User: How does this 90-residue minibinder sit on its target, a PemK-like protein from Pseudomonadota?

Target: MVDVPSNGSVISYPYLWAWQRDKGETEGRKERPVCMVLAIAKGSQTNLILLAISGTPPRSDQTALEIPQLECRRAGIRDWKDAWITVSEFNHDVAETSFHYDPNMEVLGSFSKGFLSKIAAAFKPYLATLSAKISRID

Starting design: DDFDGDEGDEDDSLEFVAEENGKYRLIIITFGDGALFKLEEKDPKDKKDVMKEYNKKAKEAMEKIEKNIKKQDKKVAKYNKYMAKKKKNQ

Predicted structure:
């Protein structure tokens, strides 16, 4: 089992947006901050649930929470004027076998328990929604 | 910046309740180990006892969540005042 950071940690990851997946892309265009909101151990594998952080407002087909400045400071993105965390879609990956997750990456920071709770409440209905899941498993 | 109003926040794991494939499963999430949530599937011949334990833990988690939200909202508000004052003094 590969060590992963605490839930709520913000890391750099080549996130793949739903609109990119719908165009047939598989790699993500660039690394961006993501929140690892949940790591789920199942057998010998650690399943990662990753939410994208963006410096631009959400698209009309996305739901996102604006990130307070204090949380940006905690997350290691304090230089960003505005930031949103998208809760209406997520990347799903497996830490042990991923070509995208770097177990040696530097953790940028973490969100507080209070803000993670707000994220969790907004994200919860999408975790069970098949169309919201973007699998990074080959 | 030199803001110290965010000090003392505990690094406990966030609790999620996950529902897969339309069947409900008991998820036991350990506090204090933020690296992993344990997803435990119980195949209960006695589902009543499993659901009772789950409901108790879910209630305890929601109370803790409410406290954490209120605490962080106060810190955010304090930080916003700090940042606004710092801008005026520039």
């Amino acid at each position: 089992m590969v060590d992963v950071p605490s839930n709520g940690s913000v890391i750099s990851y080549p996130y793949l947006w739903a609109w990119q997946r719908d165009k047939g892309e598989t790699e993500g265009r660039k690394e961006r901050p993501v929140c690892m909101v949940l790591a789920i151990a199942k057998g010998s594998q650690t399943n990662l649930i990753l939410l994208a952080i963006s410096g631009t407002p959400p698209r009309s087909d996305q739901t996102a929470l604006e990130i307070p400045q204090l949380e940006c400071r905690r997350a290691g993105i304090r230089d960003w004027k505005d930031a949103w965390i998208t809760v209406s879609e997520f990347n799903h990956d497996v830490a042990e076998t991923s070509f995208h997750y770097d177990p040696n990456m530097e953790v940028l920071g973490s969100f507080s328990k209070g803000f993670l709770s707000k994220i969790a409440a907004a994200f919860k209905p999408y975790l069970a929604t098949l169309s919201a899941k973007i699998s990074r498993i080959d | 910046d030199d803001f110290d109003g965010d000090e003392g926040d505990e690094d406990d794991s966030l609790e999620f309740v996950a529902e897969e494939n339309g069947k409900y499963r008991l998820i036991i999430i350990t506090f204090g180990d933020g690296a992993l949530f344990k997803l435990e599937e119980k195949d209960p011949k006695d589902k009543k006892d499993v659901m009772k334990e789950y409901n108790k833990k879910a209630k305890e988690a929601m109370e803790k969540i409410e406290k954490n939200i209120k605490k962080q909202d106060k810190k955010v508000a304090k930080y916003n005042k700090y940042m606004a004052k710092k801008k005026k003094n520039q």

Advisor: The binder's helix lies against two target stretches, Pro68 to Arg73 and Ser112 to Lys118, while its acidic N-terminal loop forms salt bridges with target Arg73 and Arg74. All structures and outcomes here are computed, not measured.

User: What do the binder mutations Leu14Phe and Asp73Tyr do together?

Advisor: They come out behind in the prediction and are dropped. In the parent sequence, the best design so far, strand residue Leu14 rests on target Ser117 and helix residue Asp73 pairs with target Lys118. Both mutations add bulk and tyrosine removes a charge, but the variant cannot be placed reliably, and neither can be blamed alone.

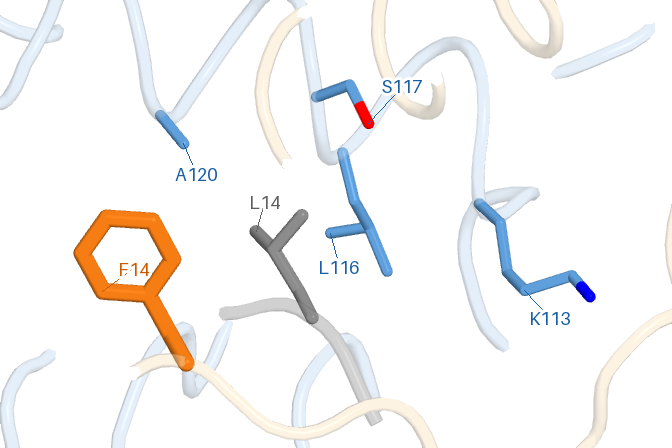
Leu14Phe on the parent pose near target Ser117 and Ala120, with the old side chain gray, the new one orange and target residues blue. The close-ups each come from a single predicted structure, whose polar contacts are dashed; the description keeps to bonds found in a majority of the models.

User: And Phe16Arg?

Advisor: Computed binding goes down sharply, so Phe16 stays. This first-strand residue only grazes target Ala120, and the variant's pose is uncertain, so contacts don't explain the loss. A charge may be poorly tolerated in place of the hydrophobic ring.

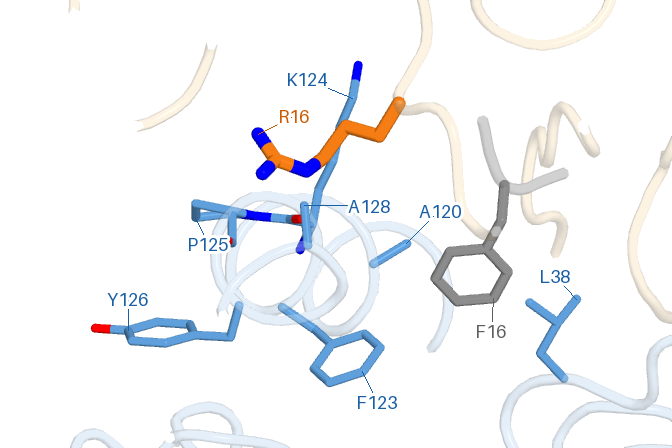
Phe16Arg overlaid on the parent pose, near target Leu38, Ala120 and Lys124.

User: What about Gly34His with Phe37Tyr?

Advisor: The pair is predicted to be neutral and is not kept. In this binder loop, Gly34 brushes target Asn7 and Phe37 leans on target Leu38. After mutation the binder shifts, and neither new residue holds a lasting contact.

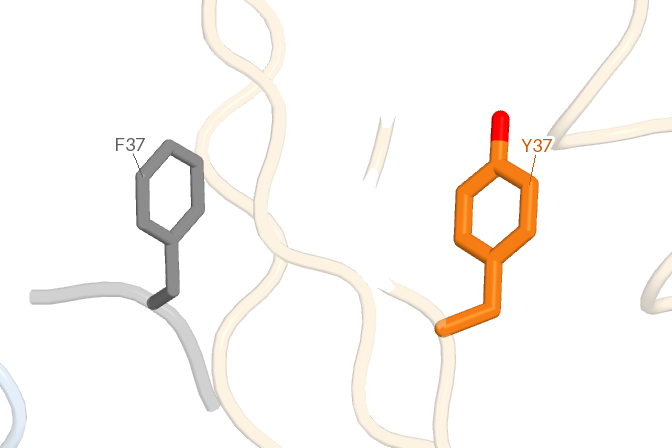
Phe37Tyr, with the old binder laid onto the new pose and no target residue close enough to draw.

User: How do Leu36Met and Leu39Phe fare?

Advisor: They come out level, leaving the parent sequence unchanged. The leucines barely reach target Asn7 and Ile40, respectively. In a shifted pose, loop residue Met36 meets target Ile40 and Leu127, while Phe39 on the third strand has no stable partner.

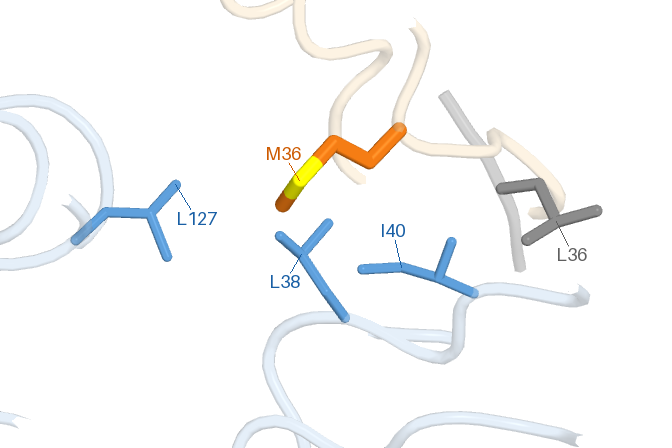
Leu36Met near target Leu38, Ile40 and Leu127, with the old binder laid onto the new pose.

User: What does Phe37Ala do?

Advisor: Computed binding hardly moves, and this trial is not carried forward. The ring's contact with target Leu38 gives way to a backbone hydrogen bond with target Ala39. Gains elsewhere, including binder Phe16 against target Lys124, may offset the lost packing.

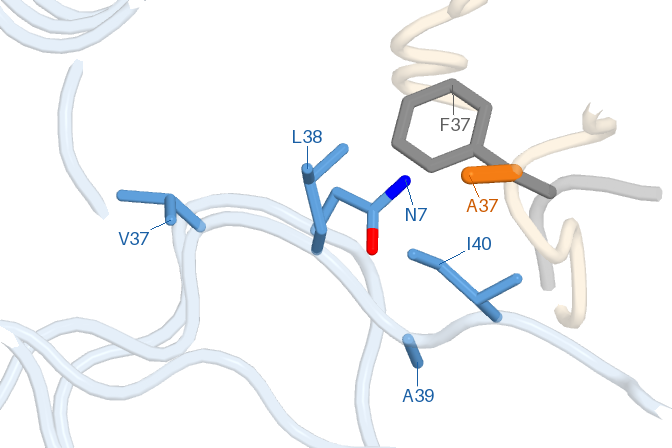
Phe37Ala beside target Val37, Leu38 and Ala39.

User: And Lys75Leu, in the helix?

Advisor: It is predicted to be neutral, so Lys75 remains. Leucine settles against target Leu70, which lysine only skims, but binder Asp1 loses its packing with target Arg73. An added hydrophobic contact need not bring a net gain.

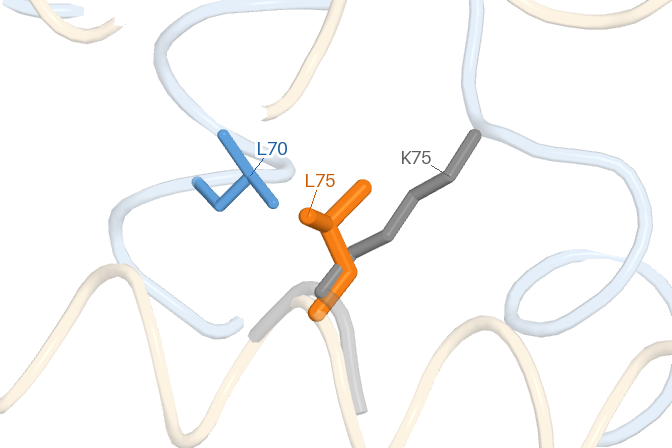
Lys75Leu beside target Leu70.

User: What happens with Asp73Glu?

Advisor: The variant is a poorer predicted binder and is set aside. Asp73 forms a salt bridge with target Lys118, whereas the glutamate variant has no dependable pose. Since the charge is unchanged, side-chain length probably matters here.

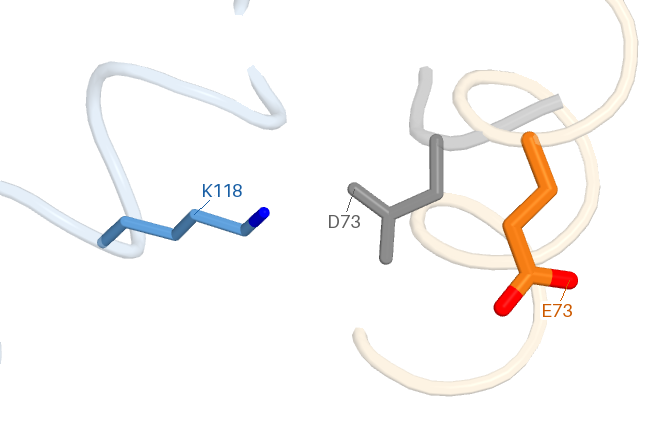
Asp73Glu overlaid on the parent pose beside target Lys118.

User: How about Phe3Asp with Glu15Val?

Advisor: This pair comes out far ahead in the prediction and becomes the parent sequence. Position 3 gives up its contacts with target Leu70 and Arg73, while position 15, previously unengaged, gains a backbone hydrogen bond to target Lys124. The pose shifts, pairing binder Asp11 with target Lys113. Releasing the loop and adding a strand-favoring valine may help the first strand dock, though their contributions cannot be separated.

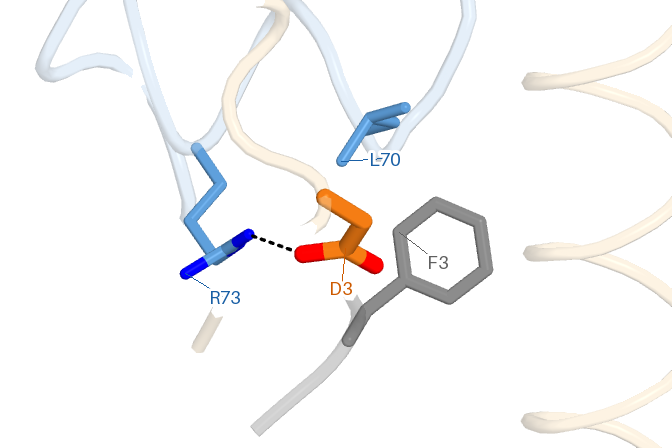
Phe3Asp near target Leu70 and Arg73, with the old binder laid onto the new pose.

User: What do Leu14Ile and Gln72Leu do?

Advisor: Together they are predicted to be deleterious and are dropped. Ile14 keeps leucine's contacts with target Ala120 and Lys124. On the helix, Leu72 still touches target Gly114 and Phe115 but cannot make glutamine's hydrogen bond to target Glu71, and binder Asp73 loses its salt bridge. These polar losses may explain the decline.

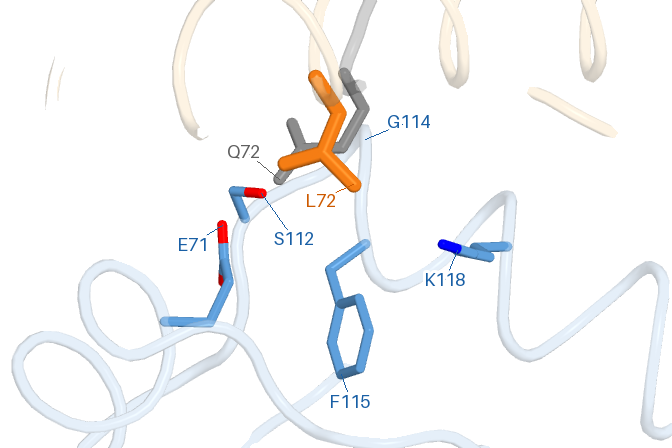
Gln72Leu among target Glu71, Gly114, Phe115 and Lys118.

User: What about Phe37Ala on the current parent sequence?

Advisor: Computed binding goes up greatly, and the mutation is kept. Alanine sheds the ring's contacts with target Asn7, Val37 and Leu38 but retains the backbone bond to target Ala39, and binder Phe31 now reaches target Leu116. The same mutation is neutral on the starting design, so trimming the ring may improve the fit only in the shifted pose.

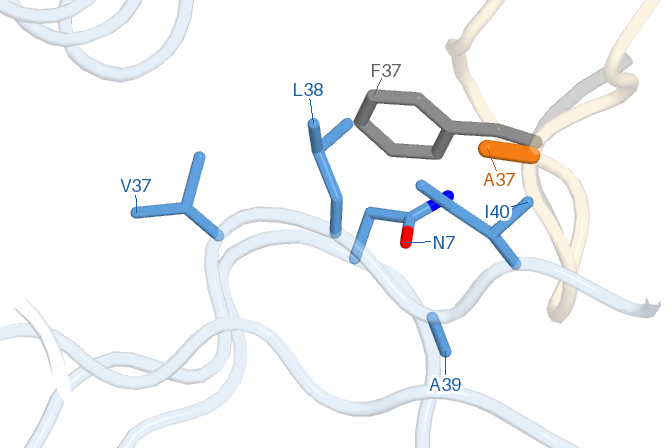
Phe37Ala near target Asn7, Val37, Leu38 and Ala39.

User: And Tyr54Asp with Gln72Ser?

Advisor: The result is a much poorer predicted binder and is discarded. In the parent's helix, Tyr54 grazes target Lys124, and Gln72 hydrogen-bonds to target Glu71 and Ser112. Serine may be too short for those bonds, and aspartate may unsettle the helix, but there is no trustworthy pose to support either idea.

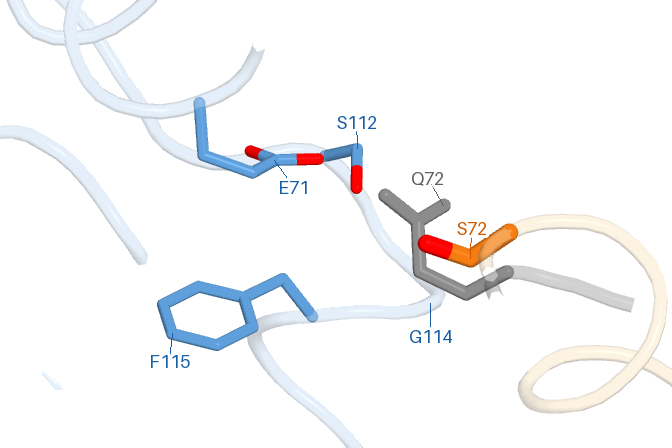
Gln72Ser near target Glu71, Ser112, Gly114 and Phe115.

User: How do Asp9Val and Asp12Phe fare?

Advisor: They are predicted to be beneficial, and both join the parent sequence. Loop residue Val9 lies against target Lys113 and Gly114, where aspartate scarcely made contact. On the first strand, Phe12 trades a hydrogen bond to target Ser117 for packing across target Lys113, Leu116, Ser117 and Ala120. Covering this helix face with nonpolar side chains plausibly accounts for the joint gain.

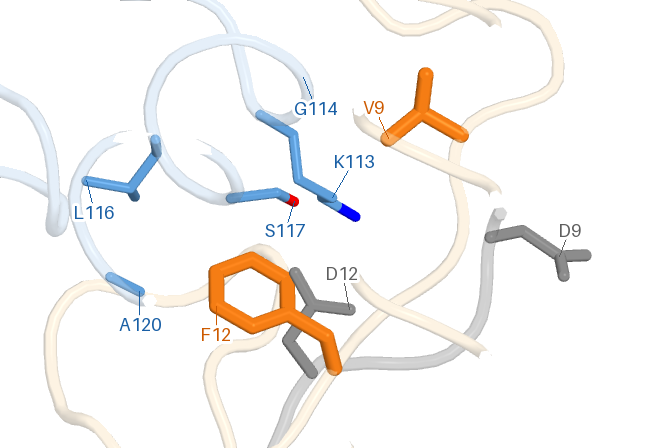
Asp12Phe and Asp9Val against target Lys113, Gly114, Leu116, Ser117 and Ala120.

User: What about Glu10Pro and Leu36Pro?

Advisor: The prediction is about even, and neither loop mutation is kept. Position 10 brushes target Lys113 either way. Pro36 extends leucine's contact with target Ala39 to Ile40 and Ala41, but binder Ile29 loses target Ile40, so the changes may cancel.

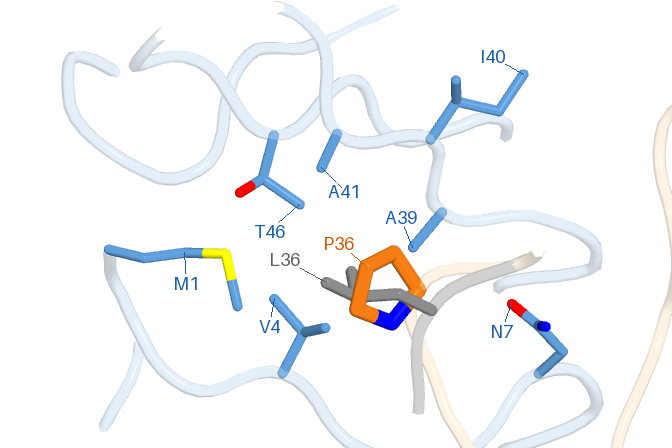
Leu36Pro beside target Ala39, Ile40 and Ala41.

User: And Gln72Tyr with Val76Phe?

Advisor: Computed binding goes down, so the parent sequence stands. Tyr72 keeps the hydrogen bond to target Glu71 and reaches target Lys118, but loses the bond to target Ser112. Phe76 touches target Pro68 as valine does, while binder Tyr79 loses target Gln69. Two large rings may seat the helix less well.

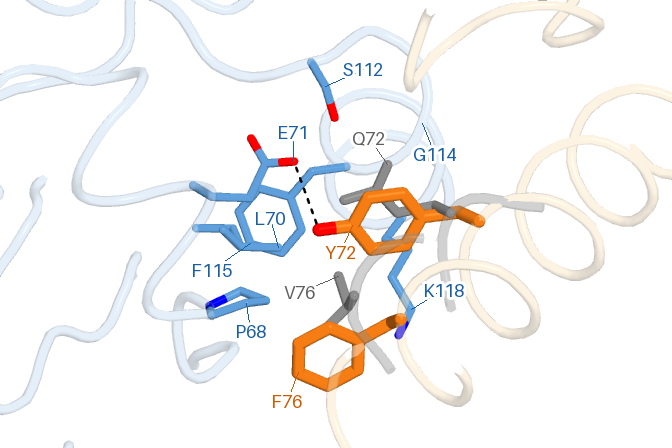
Gln72Tyr and Val76Phe near target Pro68, Glu71, Ser112 and Lys118.

User: What do Glu7Asp and Ala35Pro do?

Advisor: They are predicted to be neutral and are not adopted. Neither acid at binder position 7 engages the target steadily, and Pro35 rests on target Val4 just as alanine does.

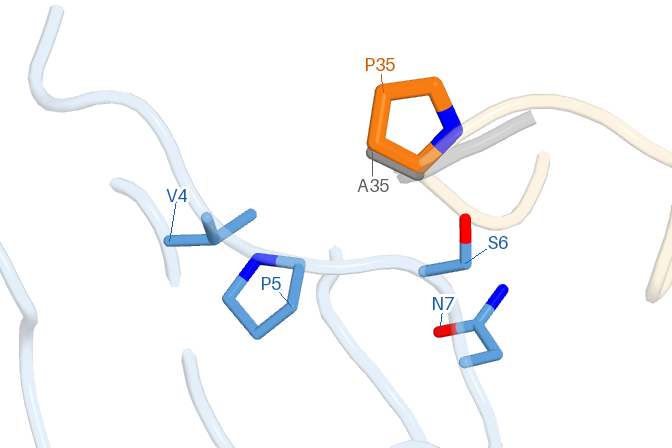
Ala35Pro near target Val4, Pro5, Ser6 and Asn7.

User: How about Phe12Thr with Phe16Trp?

Advisor: This trial comes out behind in the prediction, and both phenylalanines stay. Thr12 replaces broad packing with a hydrogen bond to target Ser117, much like the earlier aspartate. Trp16 keeps target Lys124 and Leu127 but loses target Ala128. Reduced nonpolar coverage is a likely cause, though neither mutation is tested alone.

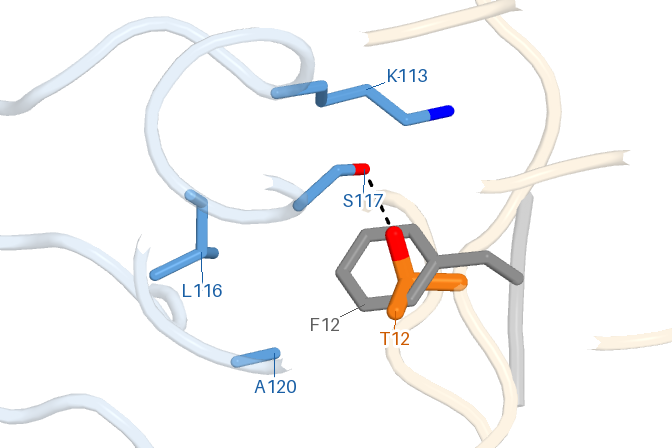
Phe12Thr against target Lys113, Leu116, Ser117 and Ala120.

User: Which design is best overall?

Advisor: The one carrying Phe3Asp, Asp9Val, Asp12Phe, Glu15Val and Phe37Ala. It is a far better predicted binder than the start, with a confidently modelled interface.

Final design: DDDDGDEGVEDFSLVFVAEENGKYRLIIITFGDGALAKLEEKDPKDKKDVMKEYNKKAKEAMEKIEKNIKKQDKKVAKYNKYMAKKKKNQ

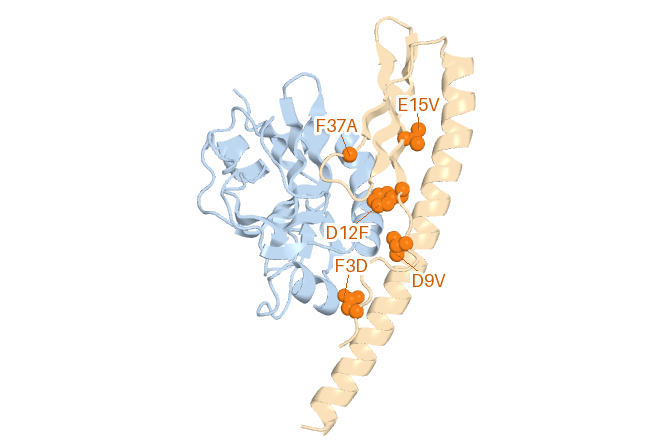
The final complex, with the target pale blue, the binder pale orange and side chains that differ from the start as orange spheres.

User: What does this target want from a binder?

Advisor: The predictions favor nonpolar side chains along the target helix from Lys113 to Ala128, supplied by binder Val9, Phe12, Leu14 and Phe16, with a backbone hydrogen bond from Val15. In this pose they also favor a small residue at binder position 37, whose backbone pairs with target Ala39.

On the binder's helix, they favor glutamine at 72, bonding to target Glu71 and Ser112, and aspartate at 73, facing target Lys118. Further binder acids at 1, 3 and 11 meet target Arg73, Arg74 and Lys113.

The clearest things to avoid in the binder are arginine at 16 and glutamate at 73. Replacing Gln72 or making position 12 polar also accompanies weaker predicted binding, although that evidence comes only from paired mutations.